# Shaping a Minibinder for RNA Polymerase Subunit Omega

A lone glycine sits in the middle of a helical site on the DNA-directed RNA polymerase subunit omega of *Saccharophagus degradans*. Having no side chain, it leaves room among its largely nonpolar neighbors, while arginines and lysines lie farther out. The design facing this site is a helical minibinder of 67 residues.

Target sequence: MARITVEDCLDYVDNRFELVIVGSKRARQIATQGKEPLVAPENDKPTVIALREIELGLIDDAFLAATDAEPVEHFAEPSEENADNLYPEA

Starting binder: PNLSSAERAAAVSRILRRLRNRLRANGISEKDTDVIVDFTSRVASLFTVKELRELVKRVVSVFAAEQ

The two are predicted to dock like this:
Amino acid sequence: MARITVEDCLDYVDNRFELVIVGSKRARQIATQGKEPLVAPENDKPTVIALREIELGLIDDAFLAATDAEPVEHFAEPSEENADNLYPEA
Amino acid sequence: PNLSSAERAAAVSRILRRLRNRLRANGISEKDTDVIVDFTSRVASLFTVKELRELVKRVVSVFAAEQ
Repeated sequence: MARITVEDCLDYVDNRFELVIVGSKRARQIATQGKEPLVAPENDKPTVIALREIELGLIDDAFLAATDAEPVEHFAEPSEENADNLYPEA
Repeated sequence: PNLSSAERAAAVSRILRRLRNRLRANGISEKDTDVIVDFTSRVASLFTVKELRELVKRVVSVFAAEQ
């Protein structure tokens, strides 16, 4: 039961190595470039959000390229992302 | 590939630290490095220790080329 998230992602990428490249790029878009998640964040870390997006088939190279080209209006989005309580885990 | 779970965990830790160090050495920011290493760690179970060493080379190559 427990492995379905990662293995389901392999249906949408060429191989395990590409999963890491695609997922790391997407997680970076969310975590450090302020890009909007395609799924409800649910207090998940950006890396987990990226896995969920890939599992749903929402992420490919074309999406990553188009999103990188967008103007960064949410790069330091202070109201929504900063309103989350991200520090209790420290 | 028949490492004990403790031996595997130690090897994976060393590999992830190498990934971090090589990303940092190639000019990738601390924030980006943290994200890349964390994602890699979450999917590390799909790889043997040998495959993880190859993965590090590939990840560093891809992100270094962006600089």

All structures and outcomes here come from computation rather than experiment. Each round makes substitutions in the baseline, the best design so far, and is judged against it.

At the start, binder helix 2 lays F39 across the target's G23, reaches target R28 and T32 with D32, and meets target V6 and R16 with L46. Helix 3 covers target F17 and I21, and its glutamates E51 and E66 form salt bridges with target R16 and R28, respectively.

## The middle and end of helix 2

Round 1 makes R42Q, and by the model's reckoning the variant is as good a binder as the baseline. Arginine hydrogen-bonds to target T47 and rests against V48 and L51, whereas glutamine hardly reaches them. A new salt bridge between binder D38 and target K45 may offset the loss. The baseline keeps R42.

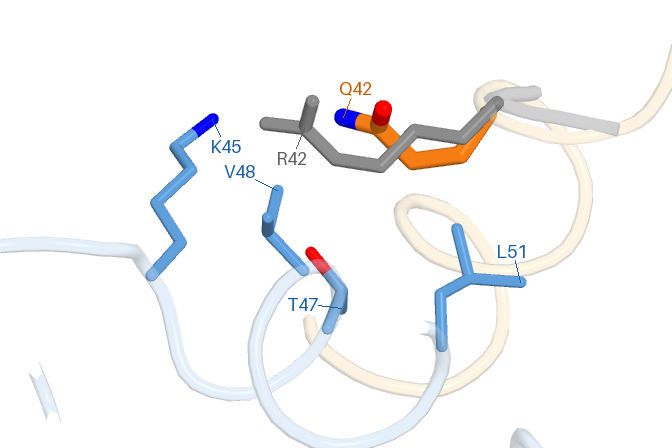
R42Q, with the old side chain in gray, the new one in orange, and target K45, T47, V48 and L51 in blue. These views use one predicted model apiece and draw its polar contacts as dashes; some don't hold up in repeat predictions, and the text doesn't count them.

Round 2 makes L46I, which is predicted to strengthen binding. Both side chains lie against target V6 and R16, and the backbone hydrogen bond to R16 persists. Elsewhere, binder K31 picks up target T32. Isoleucine branches closer to the backbone and may fit more snugly, although the unchanged local contacts do not explain the gain. I46 joins the baseline.

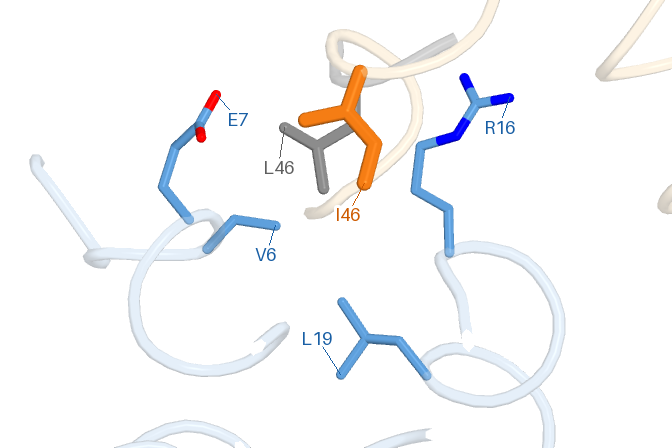
L46I beside target V6, E7, R16 and L19.

Round 3 gives the binder F39L, yielding a weaker predicted hit than the baseline. Like phenylalanine, leucine touches target V20, G23, S24, T47 and L51. The smaller side chain may fill the space over the glycine less fully in this setting, and binder R42 also comes near the like-charged target R3. F39 stays.

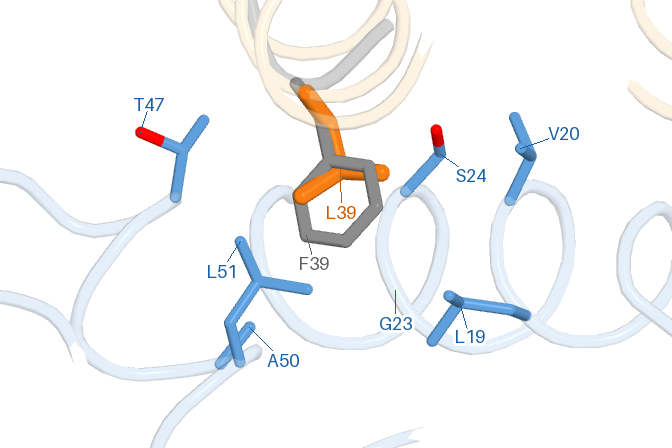
F39L among target V20, G23, S24, T47 and L51.

Round 4 combines K31R + F39M + V59A, and in simulations of the complex this variant is predicted to bind less favorably than the baseline. R31 adds a hydrogen bond to the backbone of target A31, but M39 misses target S24 and A59 only grazes target I21. Binder I36 also loses S24. Thinner packing is a plausible cause, though no single substitution can be blamed. The set is dropped.

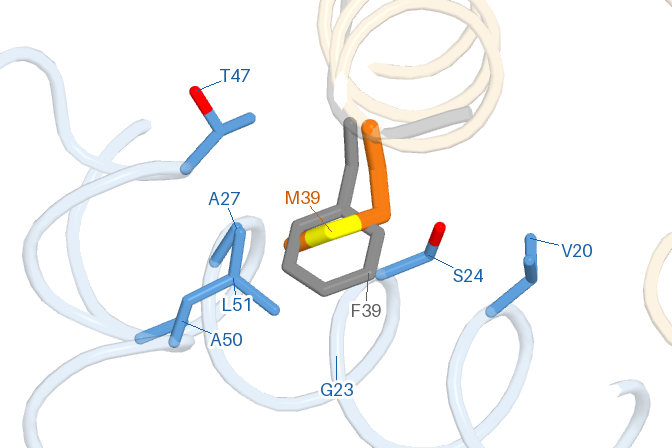
F39M with target V20, G23, S24, A27, T47 and L51.

Round 5 makes I46R, which the model reckons a weaker binder than the baseline. The backbone hydrogen bond to target R16 survives, but the side chain gives up its packing against V6 and R16 for target L19. A long, positive residue probably suits this nonpolar spot beside a target arginine poorly. I46 is retained.

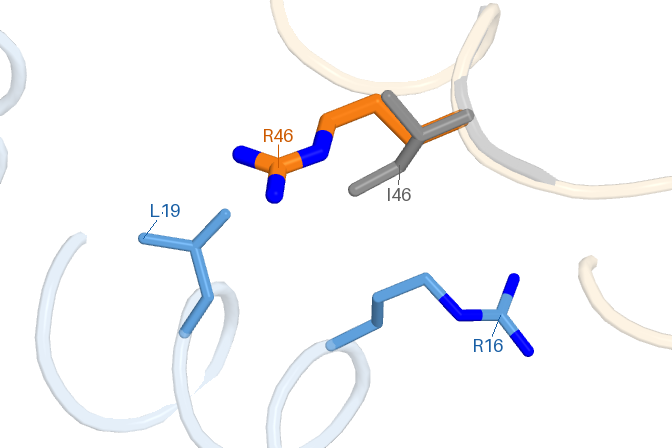
I46R near target R16 and L19, with the old binder laid onto the new pose.

Round 6 makes F39N, which is expected to weaken binding. Asparagine hydrogen-bonds to target S24 and the backbone of V20, but lacks the ring's packing against V20 and L51. Burying an amide means stripping water from it, and the new bonds apparently cannot repay both that cost and the lost nonpolar contact. The baseline stands.

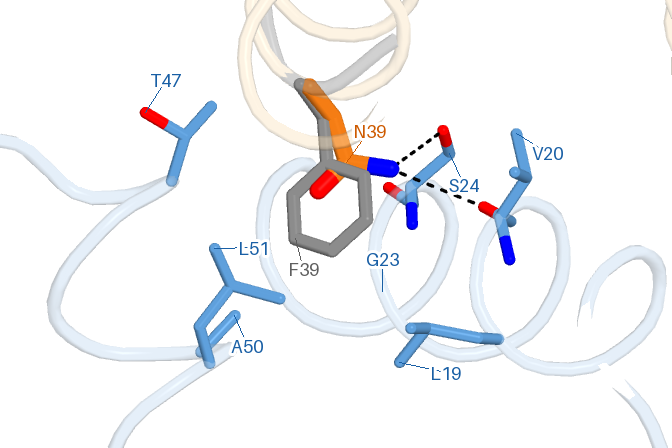
F39N facing target V20, G23, S24, T47 and L51.

## The charged margins and the central patch

Round 7 gives the binder E51V, and the predicted hit is probably weaker than the baseline. Valine preserves contact with target F17 but cannot form glutamate's salt bridge to target R16. If the decline is real, the missing charge pair is a reasonable explanation. E51 stays.

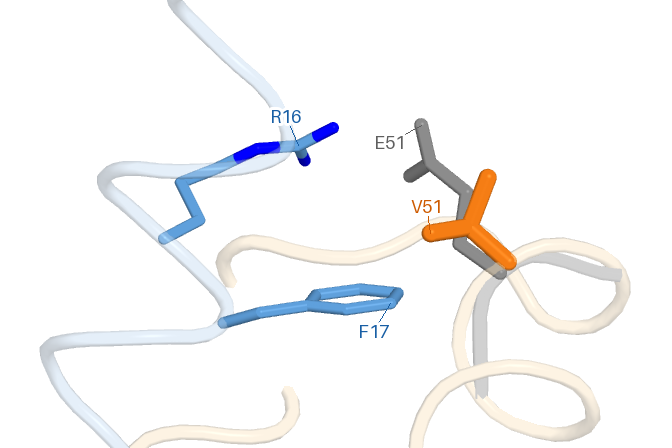
E51V beside target R16 and F17.

Round 8 combines K31L + F39L + R42Y, and the simulated variant is expected to bind about as favorably as the baseline. L31 largely withdraws from target T32, and L39 loses target S24. Y42 still covers target V48 and L51, giving up the hydrogen bond to T47 but removing a positive charge near target K45, which now pairs with binder D38. Better electrostatics may offset the cost that F39L shows alone. Nothing is carried forward.

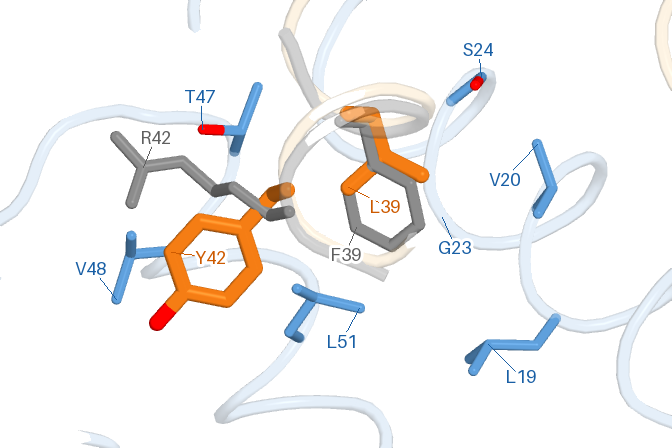
F39L + R42Y against target V20, G23, S24, T47, V48 and L51.

Round 9 combines F39L + E51Q + V62D, by the model's reckoning a weaker binder than the baseline. L39 keeps the ring's partners. Q51 forfeits the salt bridge to target R16, while D62 gains one to target K25 but places a charge against the target's nonpolar I21. Since F39L is unfavorable alone, the share of the other two is unclear. All three are set aside.

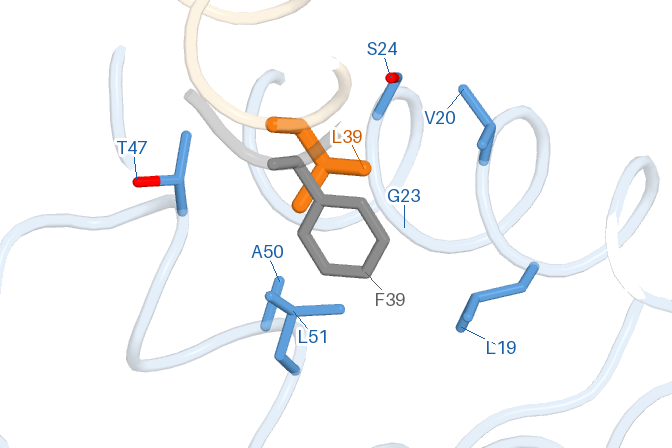
F39L surrounded by target L19, V20, G23, S24, T47 and L51.

## Helix 2 along target S24 to T32

Round 10 makes I36S, which is predicted to weaken binding greatly. Isoleucine presses against target S24, and serine scarcely reaches it. Binder F39 also loses S24, and binder I46 loses target V6. So large an effect from so modest a contact suggests that I36 helps seat the surrounding interface, and serine's lower preference for helices may add to it. I36 is kept.

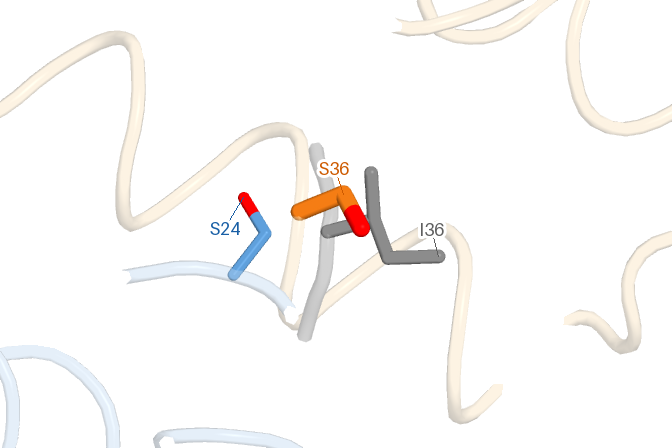
I36S opposite target S24.

Round 11 gives the binder K31R, a hit computed to be comparable to the baseline. Arginine keeps lysine's contact with target T32 and adds a hydrogen bond to the backbone of target A31. At the edge of an interface, such a bond may merely replace one to water. K31 remains, and the decline in round 4 now seems more likely to involve the other substitutions.

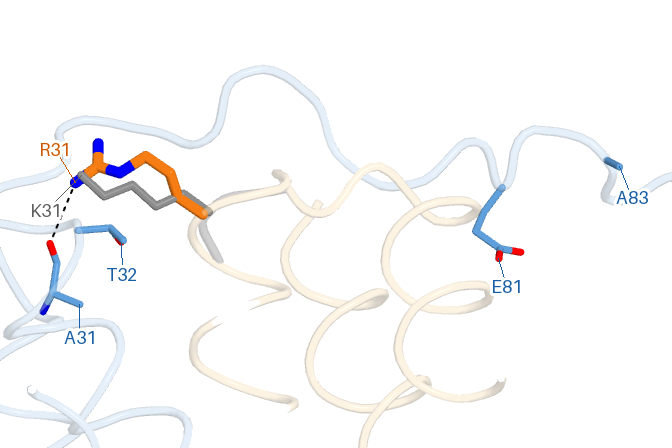
K31R near target A31, T32, E81 and A83.

Round 12 combines V35M + T40W + R42T, and in simulation the variant is predicted to bind far less favorably than the baseline. M35 extends beyond target A27 to A31, P46 and T47, while W40 meets target V20 as threonine does. T42 retains only target L51. Binder L55 and V59 lose target V20 and I21, so the added bulk may wedge helix 3 away, but the individual effects cannot be separated. The set is discarded.

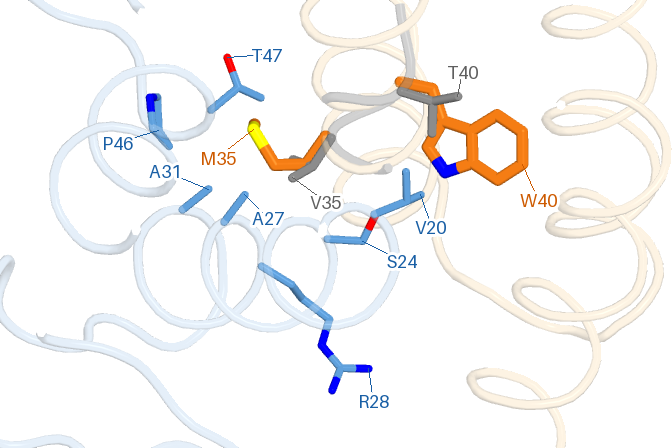
V35M + T40W with target V20, A27, A31, P46 and T47.

Round 13 combines R18L + F39L + K57P, which the model rates about as good a binder as the baseline. Binder positions 18 and 57 have no lasting contact with the target before or after, and L39 keeps the same partners as F39. The contacts do not explain why the F39L penalty disappears, especially as binder F47, E51 and E54 all lose target F17. Proline also tends to disrupt helices, so this tie deserves caution. The baseline is unchanged.

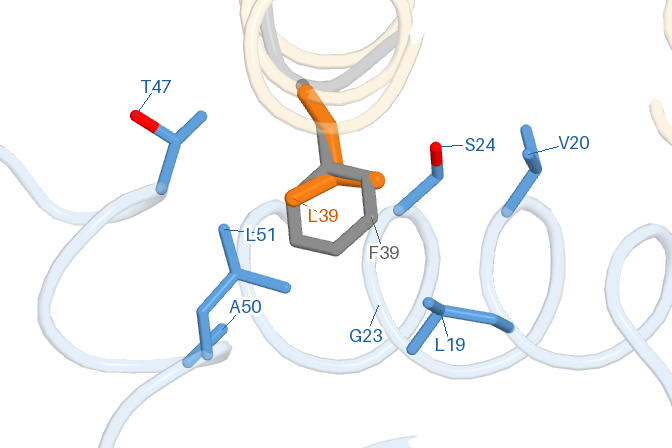
F39L beside target V20, G23, S24, T47, A50 and L51.

Round 14 makes D32Q, and the expectation is that it weakens binding. Aspartate lies against target R28 and hydrogen-bonds to target T32. Glutamine touches both but moves its hydrogen bond to R28. Losing either the bond to threonine or the negative charge beside arginine could account for the result. D32 stays.

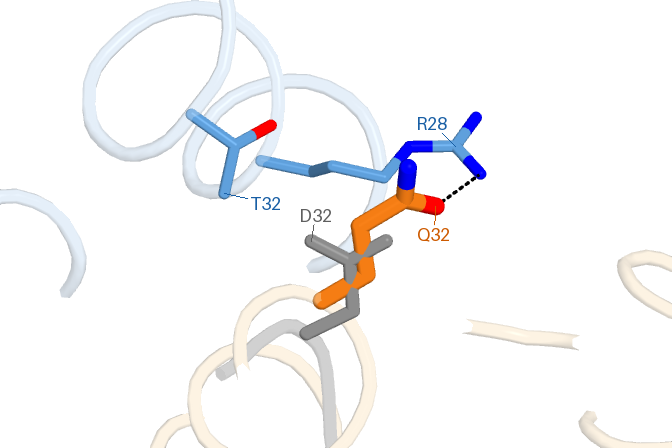
D32Q with target R28 and T32.

Round 15 gives the binder D32L, a weaker predicted hit than the baseline. Leucine still leans on target R28 but offers no hydrogen bond to target T32, and binder I36 and F39 both slip from target S24. With polar and nonpolar replacements both falling short, this spot appears to prefer a short acidic side chain. D32 again remains.

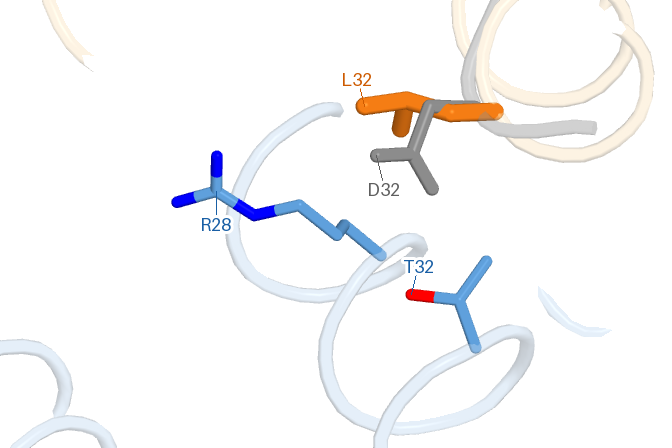
D32L next to target R28 and T32.

## The surfaces around target K45 and F17

Round 16 combines K31R + F39M + R42E, and in simulations the variant is computed to bind slightly more favorably than the baseline. R31 stays against target T32, and M39 covers target G23, S24, T47 and L51, though not V20. E42 gives up target T47 and V48 but replaces a like-charge encounter with target K45 by a salt bridge, and binder D38 pairs with K45 too. Charge matching may help, but the small gain belongs to the set. All three enter the baseline.

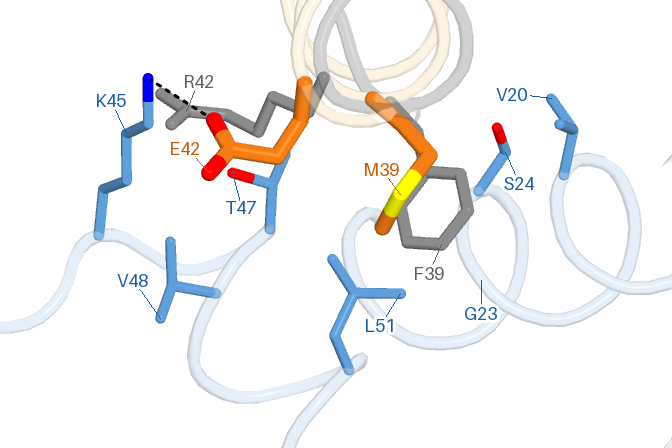
F39M + R42E among target G23, S24, K45, T47, V48 and L51.

Round 17 combines E30R + L55A + V59A, and by the model's reckoning the variant is a stronger binder than the baseline. Neither residue at position 30 holds a contact with the target. A55 keeps target F17 but loses V20, and position 59 only skims target V20 and I21 before and after. Meanwhile, binder V43 gains target V6 and L19, and I46 gains target L10. Smaller side chains on helix 3 may let helix 2 settle closer, although no substitution is isolated. All three are carried forward.

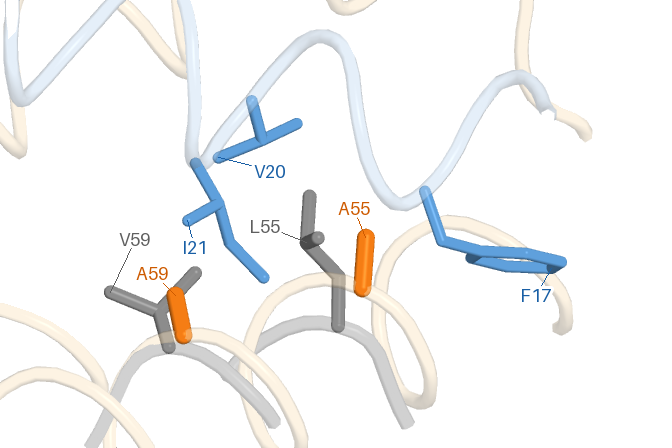
L55A + V59A facing target F17, V20 and I21.

Round 18 combines D38H + E54F + A55G, which is predicted to weaken binding slightly. Histidine exchanges aspartate's salt bridge to target K45 and hydrogen bond to T47 for contact with target Y87. F54 touches target F17, as glutamate does, while G55 nearly loses it. The missing polar contacts or glycine's flexibility within a helix could be responsible. None is adopted.

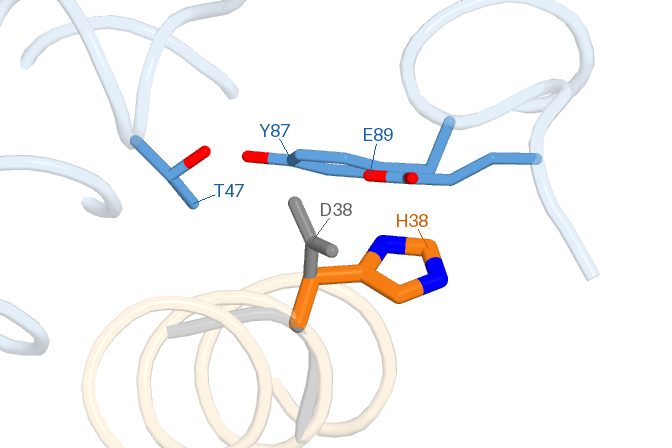
D38H with target T47, Y87 and E89, the old binder laid onto the new pose.

Round 19 gives the binder E42R, a modelled hit comparable to the baseline. Arginine regains the hydrogen bond to target T47 and lies against target M1, V48 and L51, but binder positions 38 and 42 both lose their salt bridges to target K45. Packing and charge pairing seem to trade evenly, which cautions against crediting round 16 to glutamate alone. E42 is retained.

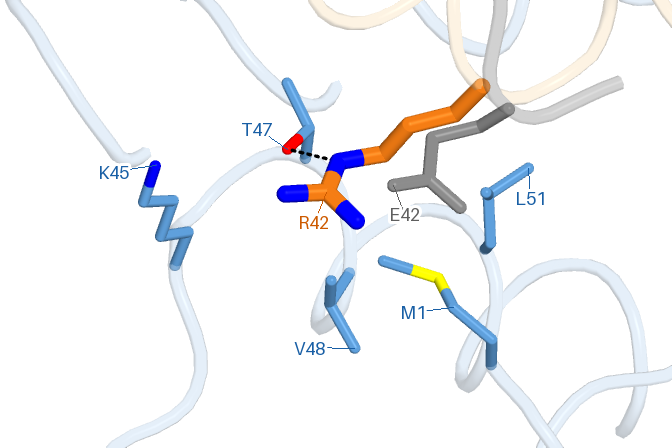
E42R among target M1, K45, T47, V48 and L51.

## The whole interface

The best design is the baseline from round 17, carrying E30R + K31R + F39M + R42E + L46I + L55A + V59A. It is predicted to bind far better than the starting design, and its interface is modelled with confidence.

Final binder: PNLSSAERAAAVSRILRRLRNRLRANGISRRDTDVIVDMTSEVASIFTVKELREAVKRAVSVFAAEQ

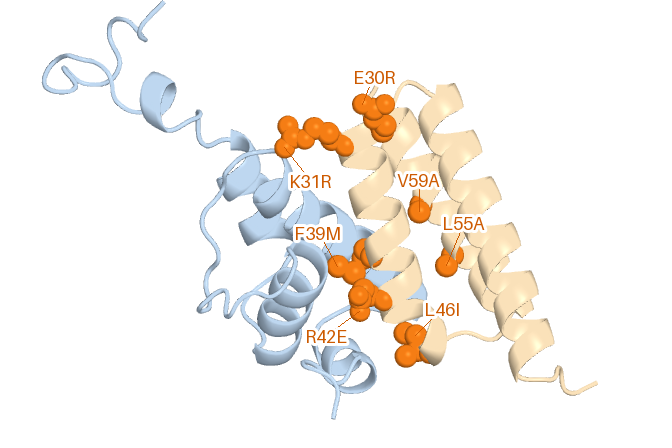
The final complex, with the target in pale blue, the binder in pale orange, and side chains that differ from the start as orange spheres.

The predictions favor a nonpolar stripe along binder helix 2. It has isoleucine at 36 against target S24, isoleucine at 46 against target V6, L10 and R16, and a sizable hydrophobic residue at 39 over target G23. Phenylalanine serves there, as does methionine in the final combination, while leucine keeps pace only alongside certain other substitutions. Binder F47 and F63 also line the interface, though their importance is untested.

Around this stripe, the predictions favor acidic residues facing the target's positive charges: D32 by target R28 and T32, probably E51 by target R16, and more tentatively D38 by target K45 and T47. Binder positions 31 and 42 are more permissive, and alanines at 55 and 59 do well together with R30.

The choices to avoid, on these predictions, are serine at 36, asparagine at 39, arginine at 46, uncharged replacements for D32, and bulk at 35 and 40 combined with threonine at 42. Across these rounds, preserving the nonpolar fit appears to matter more than adding a hydrogen bond or salt bridge.